User: The target is a bacteriocin immunity protein: MNQTDIDREKAKNNIKKLLQQLDQTSARPAELLDIIDVLLQVYSKLDQTKEPAVLINHLINYLRSTALKGKLHFPPAEEKIIIELEILGQKAGINGNYLGGYNDKSQFYNIFEQVPYRK

The starting antibody Fv, with heavy (HC) and light (LC) chains each numbered sequentially, is: VH: QVQLVQSGAEVKKPGASVKVSCKASGYTFTEYIMNWVRQAPRQGLEWMGMINPKKGAAFYAQKFKDRVTMTRDTSTSTVYMELSSLRSEDTAVYYCARYDTTYIRSPVDYWGQGTLVTVSS VL: DIVMTQTPLSLSVTPGQPASISCRSSESLLVFEDLHDLYWYLHKPGQPPQLLIYLASNRASGVPDRFSGSGSGTDFTLKISRVEAEDVGVYYCMQRLKAPYTFGGGTKVEIK

Here is the predicted structure of the unmutated complex.
């Protein structure tokens, strides 16, 4: 298994763990629902991408920006998983910083995928 | 409340075209993809394609790609499906539908009332 | 394209008896854990298709509890524990994982 495949599987496992933790939360403000939507979308795309680190970098930028907007606070168990993903995303280097619109949810959806509306 | 209201039934001859409209209300039209599905009596439900109303871009099922055109008018919140070179097997009820995405845990479907298109010689 | 295959093509059921409809996809429909992007519809003439089951196993609002969905990966089943007269129609599975979205060929359910 090459390093890209190892990174892909590590990313998928960490996203799965984070989603399981977030599913236990009873309060779900719009920003948290937006993060959950994007986590699910990125999980489904990881098998198809040639550059998992780039996709994870974009995910983490979105997650942190959206959490700040919603004043979300992650418990230590969730924060540890997010940090694991940040480390994976840092492997993207300059390529991870190429996209504008870090806080744009639509970046994770192609033009024929419905971006979920959250209120 | 969300409503999708379609244009009325049509009778066409083989080789003609038909343009079915679907007027949306009760939601932000440009934020939701619109789908077209038809039901022919012997062929069941067939997904024909979809349009992103914000971008105006459409994706067509392979079966229809050479004969179907989907467009929209954002000022009237209306989508259109035009099917050309009609054949008798195109006789069907045509539906517009707004699905929620596959990643929403509680999806809600909205369907137009359907438009019967009859193609007869 | 993801091909959806339903069996049987038709089903004749004595009222009050169970019915079972199978759907198979050419690719896994798994999104996450037990979430599968698989939907069941009932289509009656003169009406739009009615959503019965979403994400493989969840009943839509207003759908009676005699309807249940199950399955994983590529194999899915819709069960009706006791078929009633109002359940007559054509049942379709549908995937929404990947455009083009695709329906199964349908299963016509009739009362004997």
């Amino acid at each position: 298994m090459n390093q890209t495949d190892i990174d892909r599987e590590k990313a998928k496992n960490n996203i799965k763990k984070l989603l399981q933790q977030l599913d236990q939360t009873s309060a779900r403000p719009a920003e948290l629902l937006d993060i959950i939507d994007v986590l699910l979308q990125v999980y489904s795309k990881l098998d198809q991408t040639k550059e998992p680190a780039v996709l994870i970098n974009h995910l983490i930028n979105y997650l942190r920006s959206t959490a700040l907007k919603g004043k979300l606070h992650f418990p230590p168990a969730e924060e540890k998983i997010i940090i694991e993903l940040e480390i994976l995303g840092q492997k993207a280097g300059i390529n991870g910083n190429y996209l504008g619109g870090y806080n744009d949810k639509s970046q994770f959806y192609n033009i024929f995928e419905q971006v979920p509306y959250r209120k | 409340q969300v409503q999708l209201v379609q244009s009325g039934a049509e009778v066409k001859k083989p080789g003609a075209s038909v343009k079915v409209s679907c007027k949306a209300s009760g939601y932000t039209f440009t934020e939701y993809i619109m789908n077209w599905v038809r039901q022919a009596p012997r062929q069941g439900l067939e997904w024909m394609g979809m349009i992103n109303p914000k971008k105006g871009a459409a994706f067509y099922a392979q079966k229809f790609k050479d004969r179907v055109t989907m467009t929209r008018d954002t000022s009237t919140s209306t989508v259109y499906m035009e099917l050309s070179s009609l054949r008798s097997e195109d006789t069907a009820v045509y539906y517009c539908a707004r699905y929620d995405t596959t990643y929403i845990r509680s999806p809600v479907d909205y369907w137009g009332q359907g438009t019967l298109v009859t193609v007869s010689s | 394209d993801i091909v959806m295959t339903q069996t049987p093509l038709s089903l004749s059921v004595t009222p009050g008896q169970p019915a079972s409809i199978s759907c198979r996809s050419s690719e896994s429909l798994l999104v996450f854990e037990d979430l599968h992007d698989l939907y069941w519809y009932l289509h009656k003439p003169g009406q739009p298709p009615q959503l019965l089951i979403y994400l493989a196993s969840n009943r839509a609002s207003g759908v009676p509890d005699r309807f249940s969905g199950s399955g994983s990966g590529t194999d899915f089943t819709l069960k009706i524990s006791r078929v009633e007269a109002e359940d007559v129609g054509v049942y379709y599975c549908m995937q929404r994982l990947k455009a083009p979205y695709t329906f199964g060929g349908g299963t016509k359910v009739e009362i004997k």

Advisor: Every structure and binding outcome here comes from computation, not from experiment.

User: The first step pairs HC Y32L in CDR-H1 with HC A58L in CDR-H2. Y32 rests against target Q114 and Y117, while A58 grazes target F112. Is binding lost?

Advisor: Yes, predicted binding declines, so the start remains the current lead. No reliable pose emerges. Leucine may cover the target less well than a flat ring, or crowd position 58.

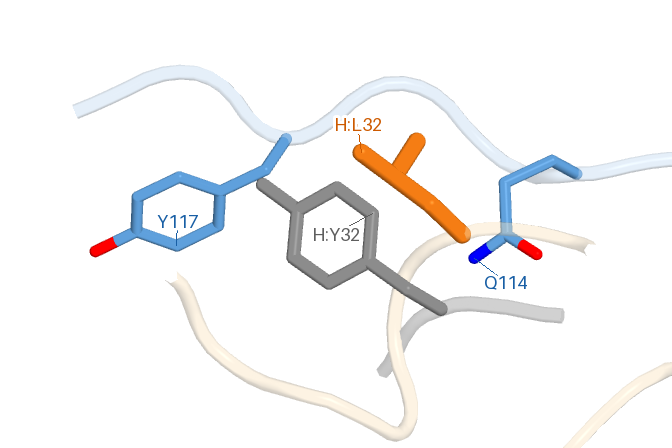
HC Y32L beside target Q114 and Y117, with the old side chain gray, the new one orange and target residues blue. In every panel, a dashed line is a polar contact in that particular model; some don't hold up in repeat predictions, and the text doesn't count them.

User: Next come HC I33L and F59H. I33 contacts target F112 and E113, and its backbone hydrogen-bonds to target Q114; F59, in CDR-H2, also meets F112. Is this variant a stronger binder than the current lead?

Advisor: No, it is predicted to be about equivalent and is not kept. Those contacts persist, and HC L33 adds packing against target Q114. Both replacements roughly preserve size, which may explain the tolerance.

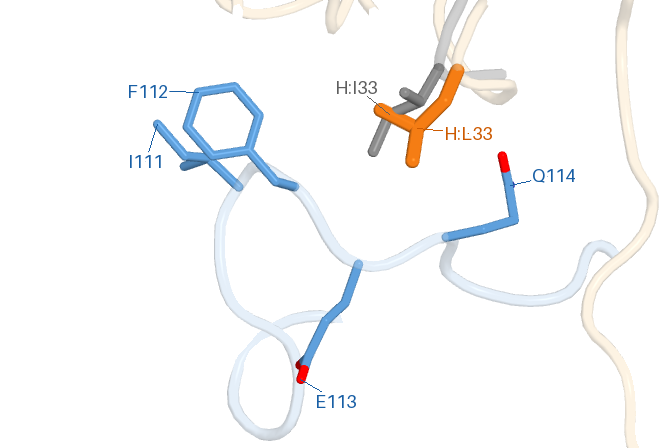
HC I33L beside target I111, F112, E113 and Q114.

User: HC F59 lies against target F112, which LC Y101 in CDR-L3 only brushes. Is HC F59I with LC Y101T a gain or a loss?

Advisor: Seemingly a loss, by the prediction. The pose is too uncertain to read, though removing two rings near target F112 could leave it poorly enclosed.

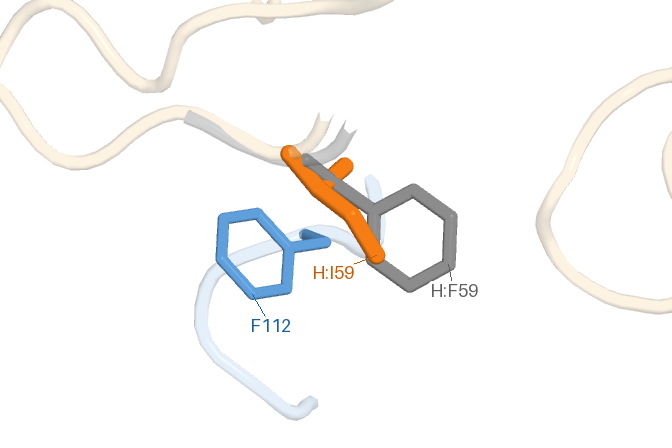
HC F59I beside target F112.

User: HC Y32 contacts target Q114 and Y117, while HC Y99 in CDR-H3 has no consistent target contact. Is binding lost with HC Y32H and Y99F?

Advisor: No, predicted binding improves, and both mutations enter the current lead. HC H32 keeps the packing on target Y117, and HC F99 still has no stable partner on the target. The contacts do not explain the gain.

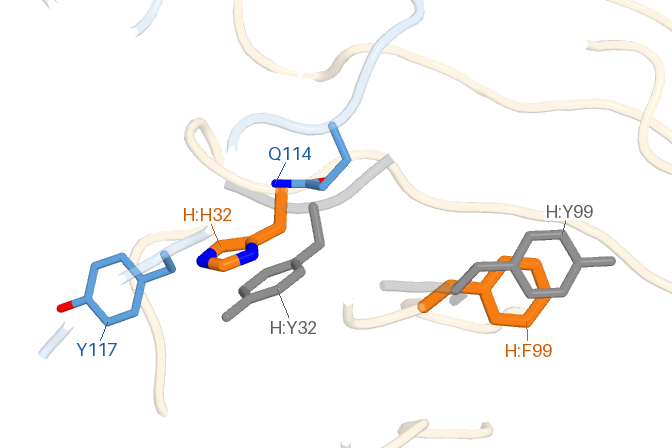
HC Y32H and Y99F, shown with target Q114 and Y117.

User: Now take HC E31R and T101I. The backbone of E31, in CDR-H1, hydrogen-bonds to target Q114, and T101, in CDR-H3, skims target P116. Is this variant stronger?

Advisor: Yes, much stronger in the model, so both carry forward. HC R31 keeps the backbone bond and lies against target Y117, which HC H32 gives up. HC I101 still only skims P116, while HC T102 gains contact with target R118. Arginine's long chain and flat, charged tip plausibly suit an aromatic neighbor, but this step isolates neither mutation.

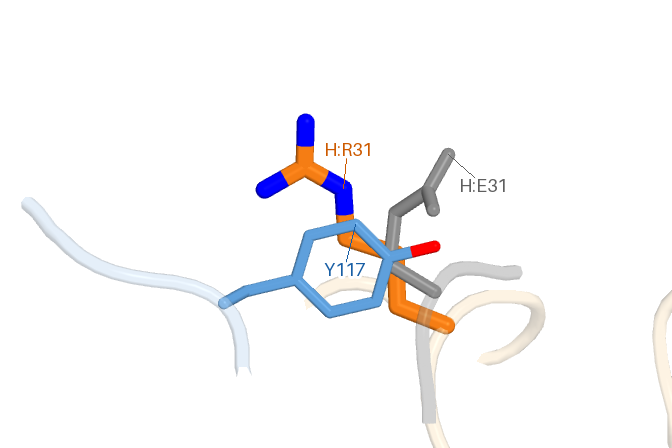
HC E31R beside target Y117.

User: HC I101 grazes target P116, and HC T102 meets target R118. Are HC I101W and T102W together a gain or a loss?

Advisor: A predicted loss. The tryptophans reach target Q114 and L40, respectively, but HC I104 loses target I36. Two bulky rings may shift CDR-H3 out of a better fit.

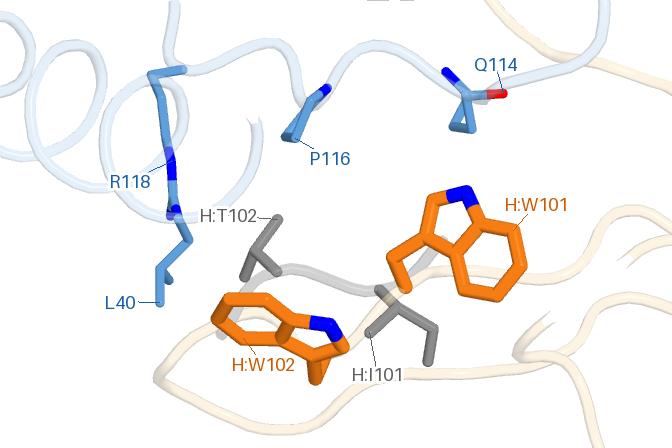
HC I101W and T102W among target L40, Q114, P116 and R118.

User: The next step is HC R31G with R105L. R31 engages target Q114 and Y117; R105, in CDR-H3, touches target L33 and sits near the similarly charged target R118. Is binding lost?

Advisor: Yes, computed binding falls sharply. HC G31 keeps the backbone bond but loses target Y117, which HC H32 picks up, and HC L105 scarcely reaches target L33 or R118. Lost packing may outweigh any relief of charge repulsion.

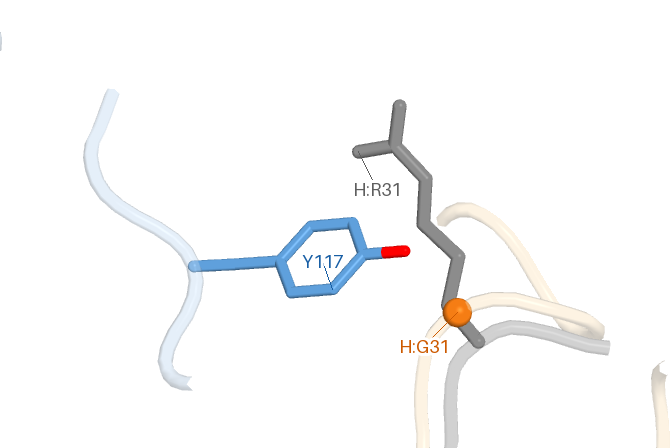
HC R31G beside target Y117.

User: HC R31 covers target Y117, HC I33 covers target F112 and E113, and both backbones bond to target Q114. Is HC R31H with I33F stronger than the current lead?

Advisor: No, it is predicted to be far weaker. HC H31 retains target Y117 but loses its backbone bond. HC F33 keeps its position's contacts and, like HC I101, adds packing on target Q114, while HC T102 loses target R118. The rings may force a less favorable seating.

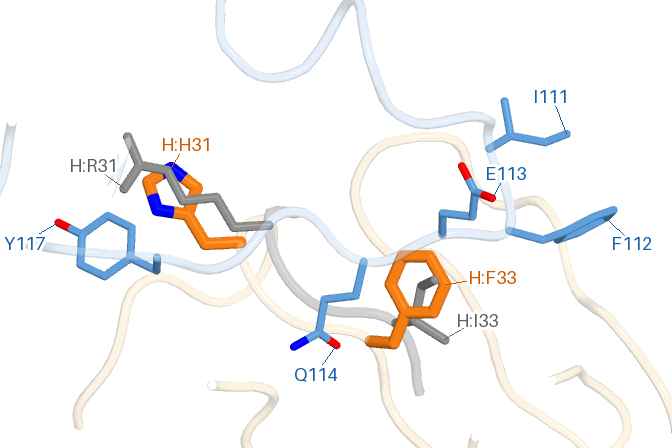
HC R31H and I33F with target I111 through Q114 and Y117.

User: Suppose HC R31H comes with LC E33H instead. R31 engages target Q114 and Y117; E33, in CDR-L1, touches target K16 and hydrogen-bonds to target Q20. Gain or loss?

Advisor: Seemingly a large loss in predicted binding. Both histidines keep those contacts, so the cause is unclear. Losing arginine's reach, or a negative charge near target K16, could matter.

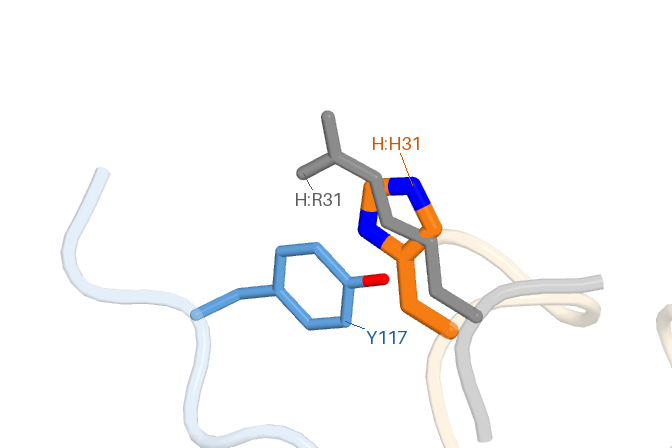
HC R31H beside target Y117.

User: HC A57 in CDR-H2 touches target F112, and HC R105 meets target L33 near target R118. Is binding lost with HC A57V and R105Y?

Advisor: No, predicted binding is preserved, though the current lead stays. HC V57 adds target I111. HC Y105 leaves target L33 to pack against and hydrogen-bond with target R118, which HC T102 releases. These exchanges may cancel out.

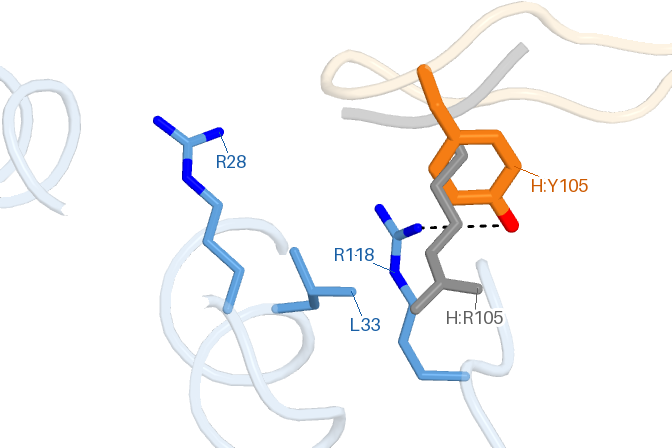
HC R105Y among target R28, L33 and R118.

User: Next are HC I33Q and I104W. I33 engages target F112 through Q114, and I104, in CDR-H3, nestles against target R28, L33 and I36. Is this a stronger binder?

Advisor: No, it is modelled as weaker. HC Q33 adds hydrogen bonds to the target backbone from I111 to E113, while HC W104 trades target R28 for L40 and bonds to target D37. HC I101 gains target Q114, and HC T102 loses target R118. The new bonds may not repay the cost of stripping water from polar groups.

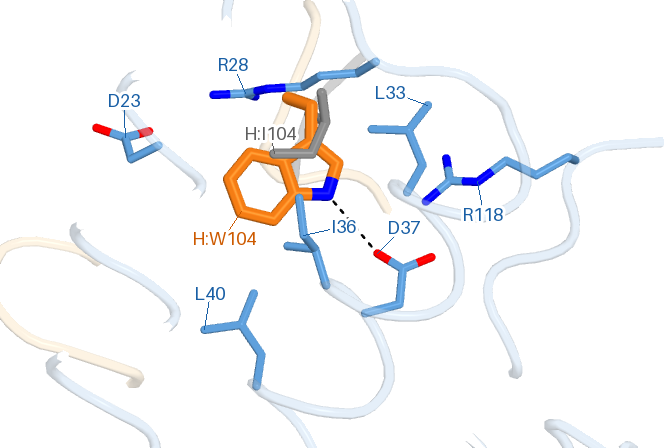
HC I104W among target residues including R28, L33, I36, D37 and L40.

User: HC I33 sits on target F112 and E113, while LC F32 in CDR-L1 fits among the target's helical residues K16, L19, L40 and Y43. Is HC I33R with LC F32M a gain or a loss?

Advisor: A large predicted loss, with no dependable pose. Burying a charge at HC 33 could be costly, as could replacing the LC ring with a flexible chain.

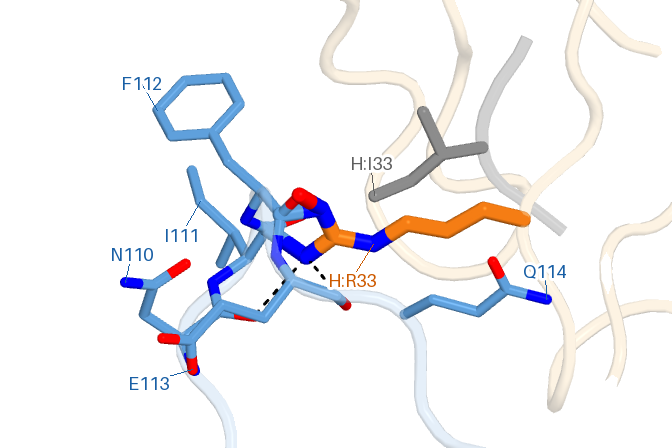
HC I33R beside target N110 through Q114.

User: HC I33 lines target F112 and E113, and HC R105 contacts target L33. Is binding lost with HC I33H and R105H?

Advisor: Yes, it is expected to drop steeply. The binder cannot be placed with confidence, but a polar ring may be a poor substitute for isoleucine's branched hydrocarbon.

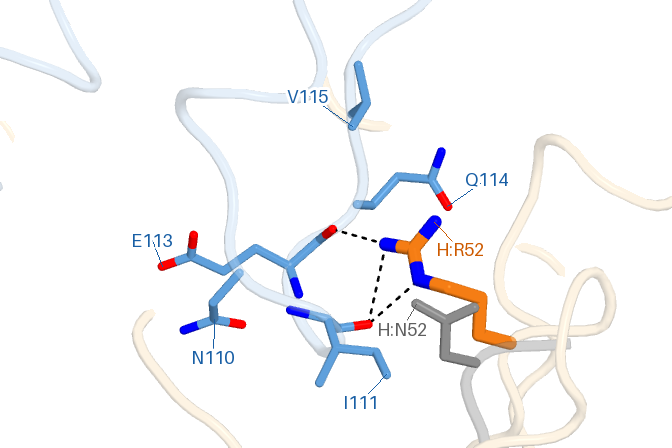
HC N52R, a separate mutation, beside target N110, I111, E113, Q114 and V115.



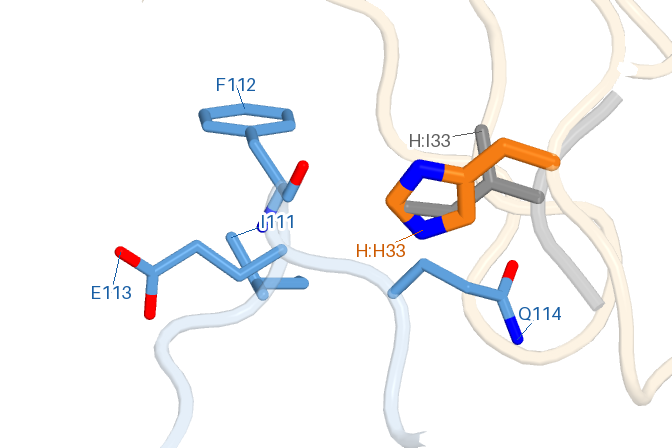
HC I33H beside target I111 through Q114.

User: Just ahead of that histidine pair in the series comes HC N52R with R105K, on the same current lead. N52, in CDR-H2, touches target I111 and bonds to its backbone, and R105 contacts target L33. Is that variant stronger?

Advisor: No, far weaker by prediction. HC R52 adds a bond to the backbone of target E113, and HC A57 gains target I111. However, HC K105 only brushes target L33, and HC T102 loses target R118. Arginine may be too long for position 52, or the looser CDR-H3 contacts may be responsible.

User: HC I33 rests on target F112 and E113, while HC K55 in CDR-H2 hardly reaches target I111. Is HC I33Y with K55W a gain or a loss?

Advisor: Seemingly a heavy loss in the model, and no trustworthy pose results. Crowding at HC 33 would fit the other ring substitutions there, though the tryptophan may contribute.

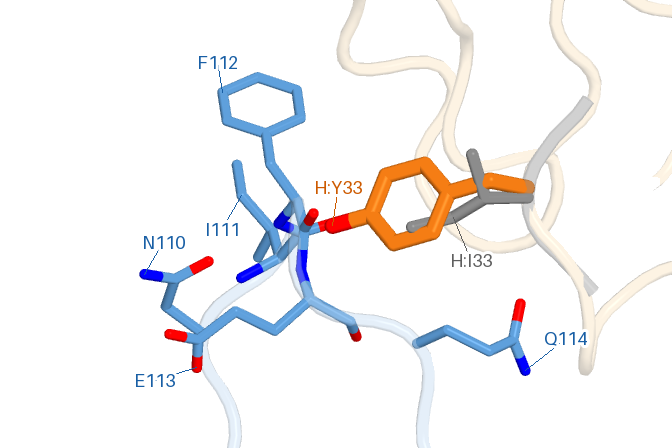
HC I33Y, laid onto the earlier design's pose, beside target N110 through Q114.

User: HC H32 now just grazes target Q114, and LC D34 in CDR-L1 has no lasting target contact. Is binding lost with HC H32Y and LC D34T?

Advisor: No, a gain is predicted, and this becomes the current lead. HC Y32 lies against target Q114 and Y117, and HC R31 gains a hydrogen bond to the backbone of target K119. HC T102 loses target R118, and LC T34 makes no steady contact. Tyrosine may fit well alongside R31, but the reverse mutation also belongs to an improving pair, so the partner mutations or the context may decide the result.

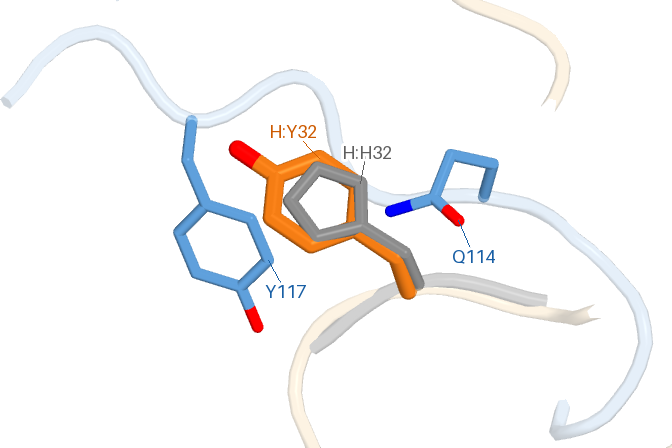
HC H32Y beside target Q114 and Y117.

User: Which design is best overall?

Advisor: The one carrying HC E31R, Y99F and T101I with LC D34T: VH: QVQLVQSGAEVKKPGASVKVSCKASGYTFTRYIMNWVRQAPRQGLEWMGMINPKKGAAFYAQKFKDRVTMTRDTSTSTVYMELSSLRSEDTAVYYCARFDITYIRSPVDYWGQGTLVTVSS VL: DIVMTQTPLSLSVTPGQPASISCRSSESLLVFETLHDLYWYLHKPGQPPQLLIYLASNRASGVPDRFSGSGSGTDFTLKISRVEAEDVGVYYCMQRLKAPYTFGGGTKVEIK

Its predicted binding is far better than the start's, with moderate confidence in the modelled interface.

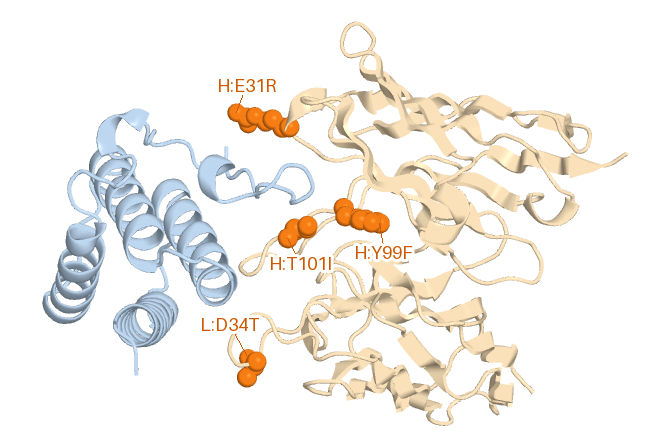
The whole final complex, with the target pale blue, the binder pale orange and side chains that differ from the start as orange spheres.

User: What does this target want from a binder?

Advisor: The predictions favor a close fit along the target's loop from I111 to K119. Arginine at HC 31 and tyrosine at HC 32 cover target Y117, while the backbones of HC 31 and 33 bond to target Q114. HC 33 suits a medium aliphatic side chain, isoleucine or leucine, which surrounds target F112 together with HC M50, a small residue at HC 57 and a ring at HC 59. HC N52 supplies a compact hydrogen-bonding group for the backbone of target I111.

On the target's helices, the favored design keeps hydrophobic HC Y103 and I104, aromatic LC F32, and LC E33 beside target K16 and Q20.

Because the mutations come in pairs, individual blame is tentative. Still, the predictions disfavor variants with glycine or histidine at HC 31, rings or polar side chains at HC 33, arginine at HC 52, or added tryptophans in CDR-H3, even when they make new contacts.